# A nanobody against a NUDIX domain protein

The starting design was a nanobody set against a NUDIX domain-containing protein from Chloroflexota, resting on a helical patch and a neighbouring loop. All structures and outcomes here were computed rather than measured, with each change judged from a prediction of the interface.

Target: MAGKRDFGMGQIVEAVSAGAIILREVEGKLKIALAQHQKSPDDWALPKGHVEPGETIEQTARREVYEETGLSNIQLIKYLGLVTRQSVRDTGVIQLKKIHYYLAYSPIGHSEELPTDAKFKGVAWFTPEEILALVPHKEDLTFLKEQLEPLFS

Starting nanobody: QVQLVESGGGLVQAGGSLRLSCTASGYPFSKLPMAWYRQAPGKERELVAAINKNGRTLYADSVKGRFTISRDNTKNTVSLQMDSLKPEDTAVYYCNAKVWDRERYQPLEFWGQGTQVTVSS

Predicted complex (target, then binder):
């Protein structure tokens, strides 16, 4: 049996997640949804979470959006792509996180916008300029600029 | 199968108060996010207030400070306390619940029959 491959005490742990970049037209401007974390009032993120057994990437995205923002019946427009992040722990373990994102639309007044996931307390809508200051991960910002360039020029 | 029954509607003078109640059955109530919507004649149904399973609430701007949504998990009820009522609050008020449908990967909605609230000048 091939044991764990140990490249000097390291191993690789993968996590696959899916989420969405959700657009809404507010007073003639396109805005993007961010979910607000419970623990910190300034801790905003694109809605996403882990793929569960038996789910497709699309099913995961719909479920995680609903759980983290309360947005229901979002209109998926297209698959945008994959963001990859990695880190190395003190133990030598490599954490590889793969996040699939869809582009979606959610009209005003269609949903309660109240998360069902206890880790989140709300959702808010931000202009592309505001997103640049609020989204914490550089990889996500690069992805947003690449995939939605007209909104960020 | 979720069943929702509203009560507490009626006629009230402007400035007055009413308390709506909705009893839910057919699903574990402590897991249900609950909401109140309303529909006035000739208008679209609109969200009034929502409360999630953790007790967090959201209100339409038009009712903030005047209406209070609450839940009682021991009685399987959600309530809407409506204070400082105005004629523009006149509508049929509907209780709503959503249950995640694992087969369709979207919420399945359930609605009560509605209760009339009429606010006179």
């Amino acid at each position: 049996m091939a044991g764990k491959r140990d490249f000097g005490m390291g191993q690789i742990v993968e996590a696959v997640s899916a989420g969405a970049i959700i657009l809404r037209e507010v007073e003639g401007k396109l805005k993007i949804a961010l979910a607000q974390h419970q623990k910190s009032p300034d801790d905003w993120a694109l809605p996403k979470g882990h793929v569960e057994p038996g789910e497709t990437i699309e099913q995961t995205a719909r479920r995680e959006v609903y759980e983290e923002t309360g947005l229901s019946n979002i209109q998926l427009i297209k698959y945008l792509g994959l963001v990859t992040r990695q880190s190395v722990r003190d133990t030598g373990v490599i954490q590889l996180k793969k996040i699939h994102y869809y582009l979606a639309y959610s009209p005003i007044g269609h949903s309660e916008e109240l998360p069902t996931d206890a880790k989140f307390k709300g959702v808010a809508w931000f202009t592309p300029e505001e997103i640049l200051a609020l989204v914490p991960h550089k990889e996500d910002l690069t992805f947003l600029k690449e995939q939605l360039e007209p909104l960020f020029s | 199968q979720v069943q929702l029954v509203e009560s507490g509607g009626g006629l009230v003078q402007a400035g007055g108060s009413l308390r709506l109640s909705c009893t839910a059955s057919g699903y574990p109530f402590s897991k249900l996010p609950m909401a109140w919507y309303r529909q006035a004649p000739g208008k679209e149904r609109e969200l009034v207030a929502a409360i999630n399973k953790n007790g967090r609430t959201l209100y339409a701007d038009s009712v903030k400070g005047r209406f209070t949504i609450s839940r009682d998990n021991t009685k399987n009820t959600v309530s809407l306390q409506m204070d400082s009522l105005k004629p523009e609050d006149t509508a049929v008020y509907y209780c709503n619940a959503k249950v995640w449908d694992r087969e369709r990967y979207q919420p399945l909605e359930f609605w009560g029959q509605g209760t009339q609230v009429t606010v006179s000048s």

Residues are numbered sequentially along each chain, without an antibody numbering scheme. The binder's CDR3 lay across target Q59, R62, R63 and Y66 on the helix. CDR1 and CDR2 met the target loop from E112 to F120, with framework residues and CDR3 also reaching E112. Each round altered the parent, meaning the best design up to that point.

## Round 1: K98N

Binder K98, in CDR3, formed a salt bridge with target E112. With asparagine there, the modelled interaction got weaker, and the parent was kept. No reliable pose emerged, so new contacts could not be read, but losing the charge pair was a plausible cause.

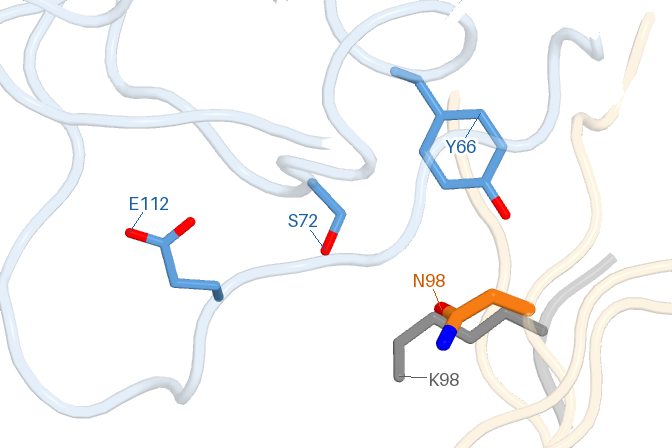
K98N near target Y66, S72 and E112, with the old side chain gray, the new one orange and target residues blue. Each close-up shows one of several predicted models, with close polar atoms joined by dashes; the description keeps to bonds found in a majority of the models.

## Round 2: R56I

In CDR2, R56 hydrogen-bonded to target Q38 and the F120 backbone, and lay against L114 and K121. Predicted affinity was about the same with isoleucine, so arginine stayed. I56 rested against Q38, L114 and K121, while binder Y37 gained packing on target E112. The arginine's hydrogen bonds appeared dispensable.

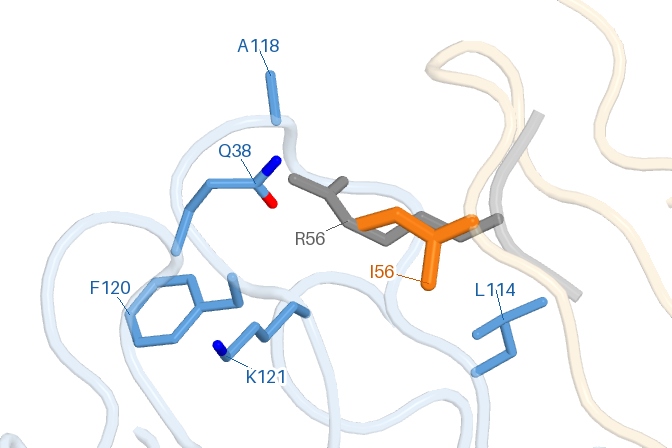
R56I beside target Q38, L114, F120 and K121.

## Round 3: P107V

P107, in CDR3, sat against target Y66 and S72. Valine was predicted to strengthen binding greatly, and this design became the parent. V107 touched the same residues, so the contacts alone did not explain the gain. A branched side chain may have fitted better, or removing proline's ring may have let the loop settle.

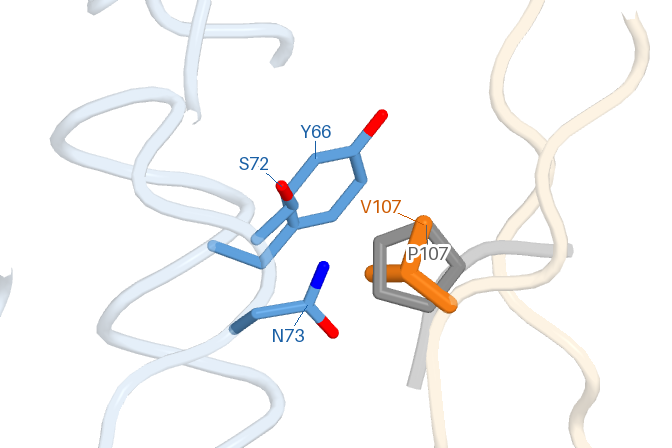
P107V beside target Y66, S72 and N73.

## Round 4: R56N

Asparagine replaced R56, which bonded to target Q38 and leaned on L114 and K121. The calculation showed no real preference, and the parent stood. N56 retained the Q38 bond and the K121 contact, and binder N54 gained a bond to the target A118 backbone amid other small shifts. Positive charge seemed unnecessary at position 56.

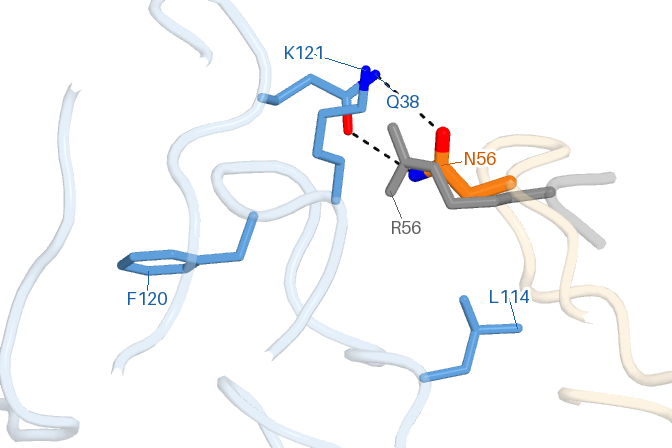
R56N beside target Q38, L114 and K121.

## Round 5: N52L

N52, in CDR2, touched target L114 and hydrogen-bonded to the P115 backbone. Predicted affinity fell sharply with leucine, and the change was dropped. The model gave no dependable pose. Leucine resembles asparagine in shape but has no amide, so the backbone bond may have helped position the binder.

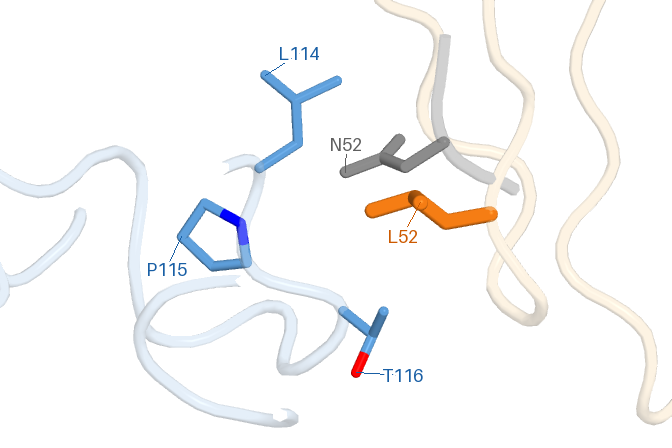
N52L beside target L114, P115 and T116.

## Round 6: W100F

W100, in CDR3, covered target R62, R63 and Y66 on the helix. Phenylalanine made the modelled interaction much stronger and was carried forward. F100 kept those partners, while binder Y105 gained a hydrogen bond to target E55 and packing on R63. Binder R102 also drew near the like-charged R63. The smaller ring probably let CDR3 seat more closely.

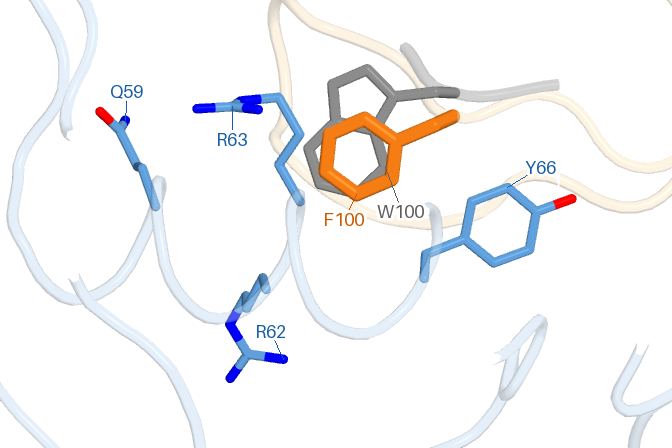
W100F beside target R62, R63 and Y66.

## Round 7: A50R

A50, in CDR2, lay against target E112. Arginine was strongly disfavored by the calculation, so alanine remained. R50 bonded to the E112 backbone and touched L114, but formed no salt bridge. Although binder R56 gained backbone bonds, A35 and Y37 lost their hold on target E112. The long side chain likely crowded the glutamate's site.

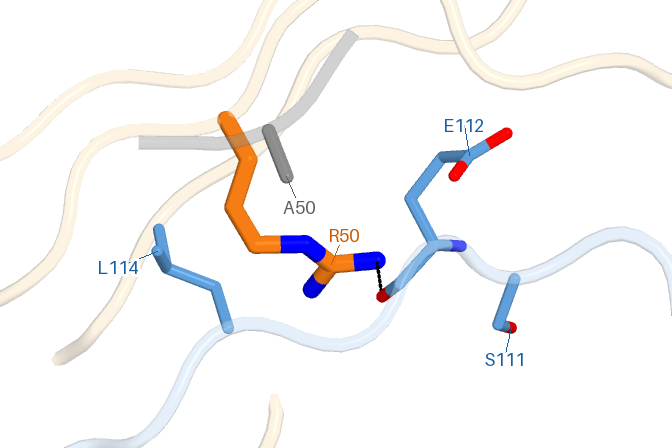
A50R beside target E112 and L114.

## Round 8: T57I

T57, in CDR2, only grazed target L114. Isoleucine left predicted binding essentially unchanged and was not adopted. I57 made no lasting contact with the target, suggesting that this position offered a hydrophobic group little to cover.

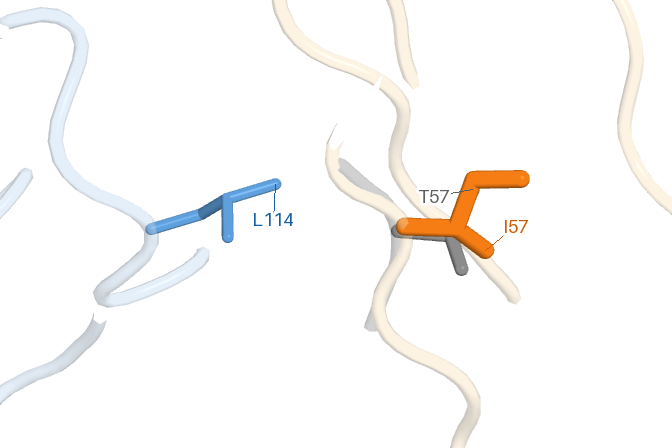
T57I near target L114.

## Round 9: Y105H

Y105, in CDR3, hydrogen-bonded to target E55 and packed against E55, Q59 and R63. Histidine was predicted to weaken binding, and tyrosine was retained. H105 touched only Q59, and binder F100 lost contact with target R62. The shorter side chain apparently could not span the distance to E55.

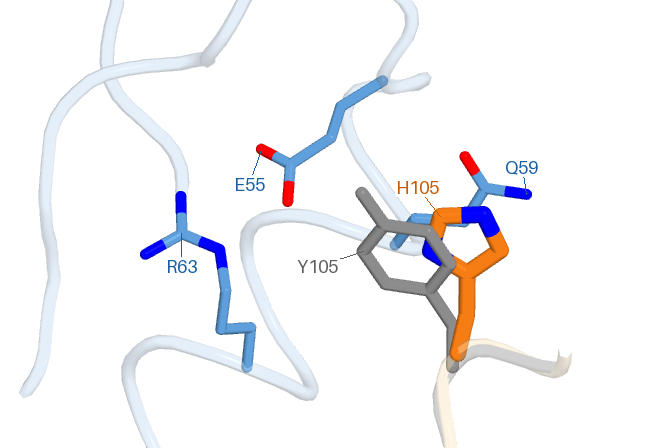
Y105H beside target E55, Q59 and R63.

## Round 10: R56Y

Tyrosine took the place of R56, which bonded to target Q38 and rested on L114 and K121. Predicted affinity decreased, leaving the parent in place. Y56 bonded to and packed against Q38, but no longer met L114 or K121. A large, rigid ring may have fitted less well than arginine, isoleucine or asparagine.

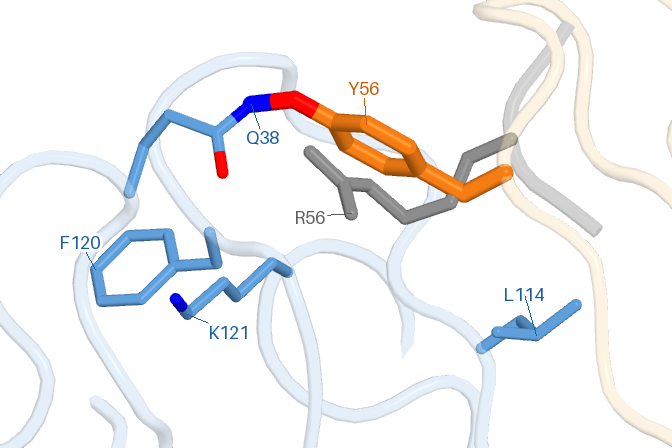
R56Y beside target Q38, L114 and K121.

## Round 11: K98N

In the current parent, K98 packed against target S72 and E112 and kept its salt bridge to E112. The modelled interaction became far weaker with asparagine, so lysine stayed. N98 managed a hydrogen bond to E112, but binder Y37 lost both its bond and its packing there. Together with round 1, this suggested that a short, neutral amide could not replace lysine's charge and reach.

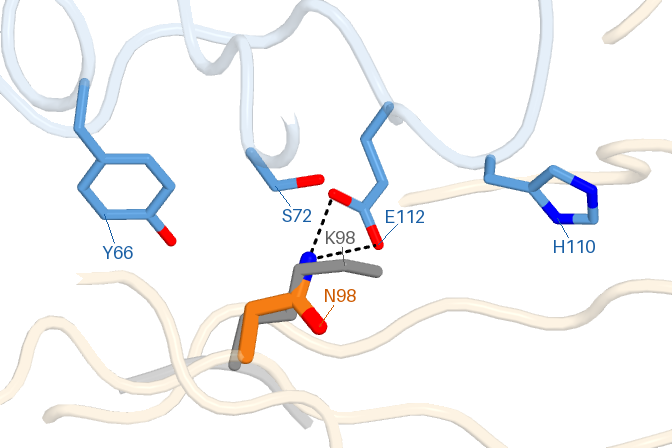
K98N beside target S72 and E112.

## Round 12: L58S

L58, in CDR2, rested on target L114. Serine was neither favored nor disfavored by the calculation, and leucine was kept. S58 merely brushed E112 and L114, while binder N54 gained a bond to the target T116 backbone. Either the leucine contact mattered little or the new bond offset its loss.

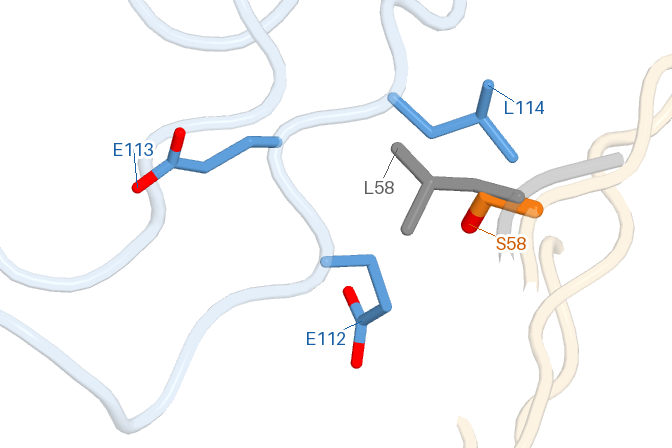
L58S beside target E112 and L114.

## Round 13: F100Y

Tyrosine added a hydroxyl to F100, which lay on target R62, R63 and Y66. This was predicted to weaken binding severely and was discarded. Y100 retained only R63, and binder Y105 lost its E55 bond and R63 packing on the target. Since tryptophan also trailed phenylalanine, the site seemed to suit a plain ring without extra bulk or polarity.

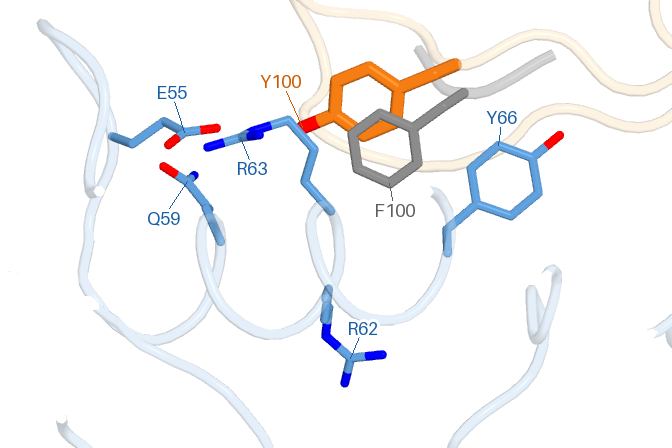
F100Y beside target E55, R62, R63 and Y66.

## Round 14: P33D

P33, in CDR1, made only glancing contact with target Y66 and T116. With aspartate, predicted affinity increased, giving a new parent. D33 hydrogen-bonded to Y66. Binder N52 gained packing on target T116, and binder N54 and R56 gained bonds to the T116 and P115 backbones, respectively. R56 gave up packing on target L114 and K121, as did Y105 on R63. Pairing a carboxylate with the tyrosine hydroxyl probably helped, though the rearrangement may also have contributed.

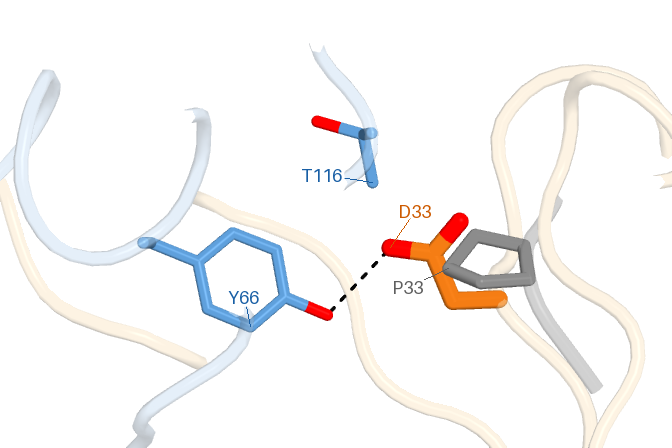
P33D beside target Y66 and T116.

## Round 15: R56M

R56 now bonded to target Q38 and the backbones of P115, D117 and F120. Methionine left the modelled interaction about as strong as before, and the parent was retained. M56 only skimmed those residues, along with L114 and A118. The lost bonds evidently added little net benefit, perhaps because water could satisfy the same groups.

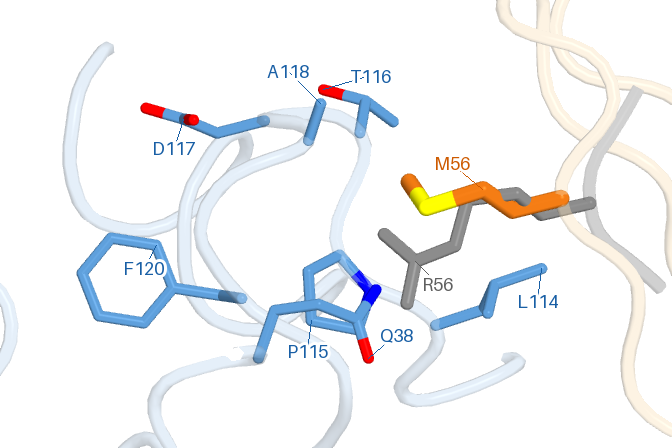
R56M beside target Q38, P115, D117 and F120.

## What this target wants from a binder

The best design came from round 14 and carried P107V, W100F and P33D. The calculation favored it greatly over the start and modelled its interface with confidence.

Final nanobody: QVQLVESGGGLVQAGGSLRLSCTASGYPFSKLDMAWYRQAPGKERELVAAINKNGRTLYADSVKGRFTISRDNTKNTVSLQMDSLKPEDTAVYYCNAKVFDRERYQVLEFWGQGTQVTVSS

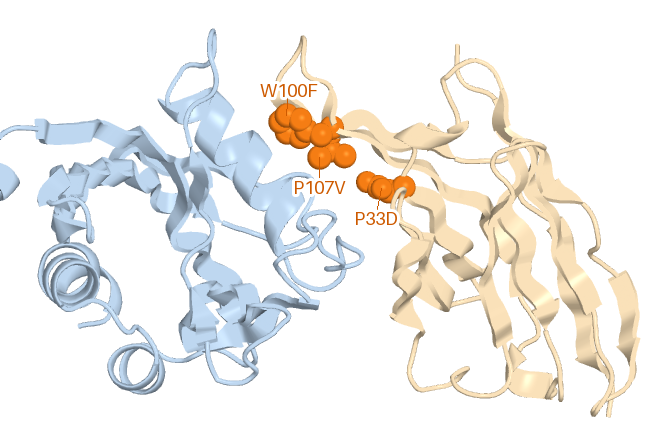
The final complex, with the target pale blue, the binder pale orange and side chains that differ from the start as orange spheres.

On the helical patch, the predictions favored phenylalanine at binder position 100, valine at 107 against target Y66 and S72, tyrosine at 105 reaching target E55, and aspartate at 33 bonding to target Y66. Binder R102 formed modelled salt bridges with target E52 and E67, but was never varied.

Along the target loop, they favored lysine at 98 to pair with E112, a small residue at 50 leaving room for binder Y37 to bond to that glutamate, and asparagine at 52 to hold the P115 backbone. Positions 56, 57 and 58 were more tolerant, although tyrosine at 56 was disfavored.

The predictions argued against extra bulk or a hydroxyl at 100, shortening 105, crowding 50, removing the charge at 98 and replacing the amide at 52 with a hydrophobic group.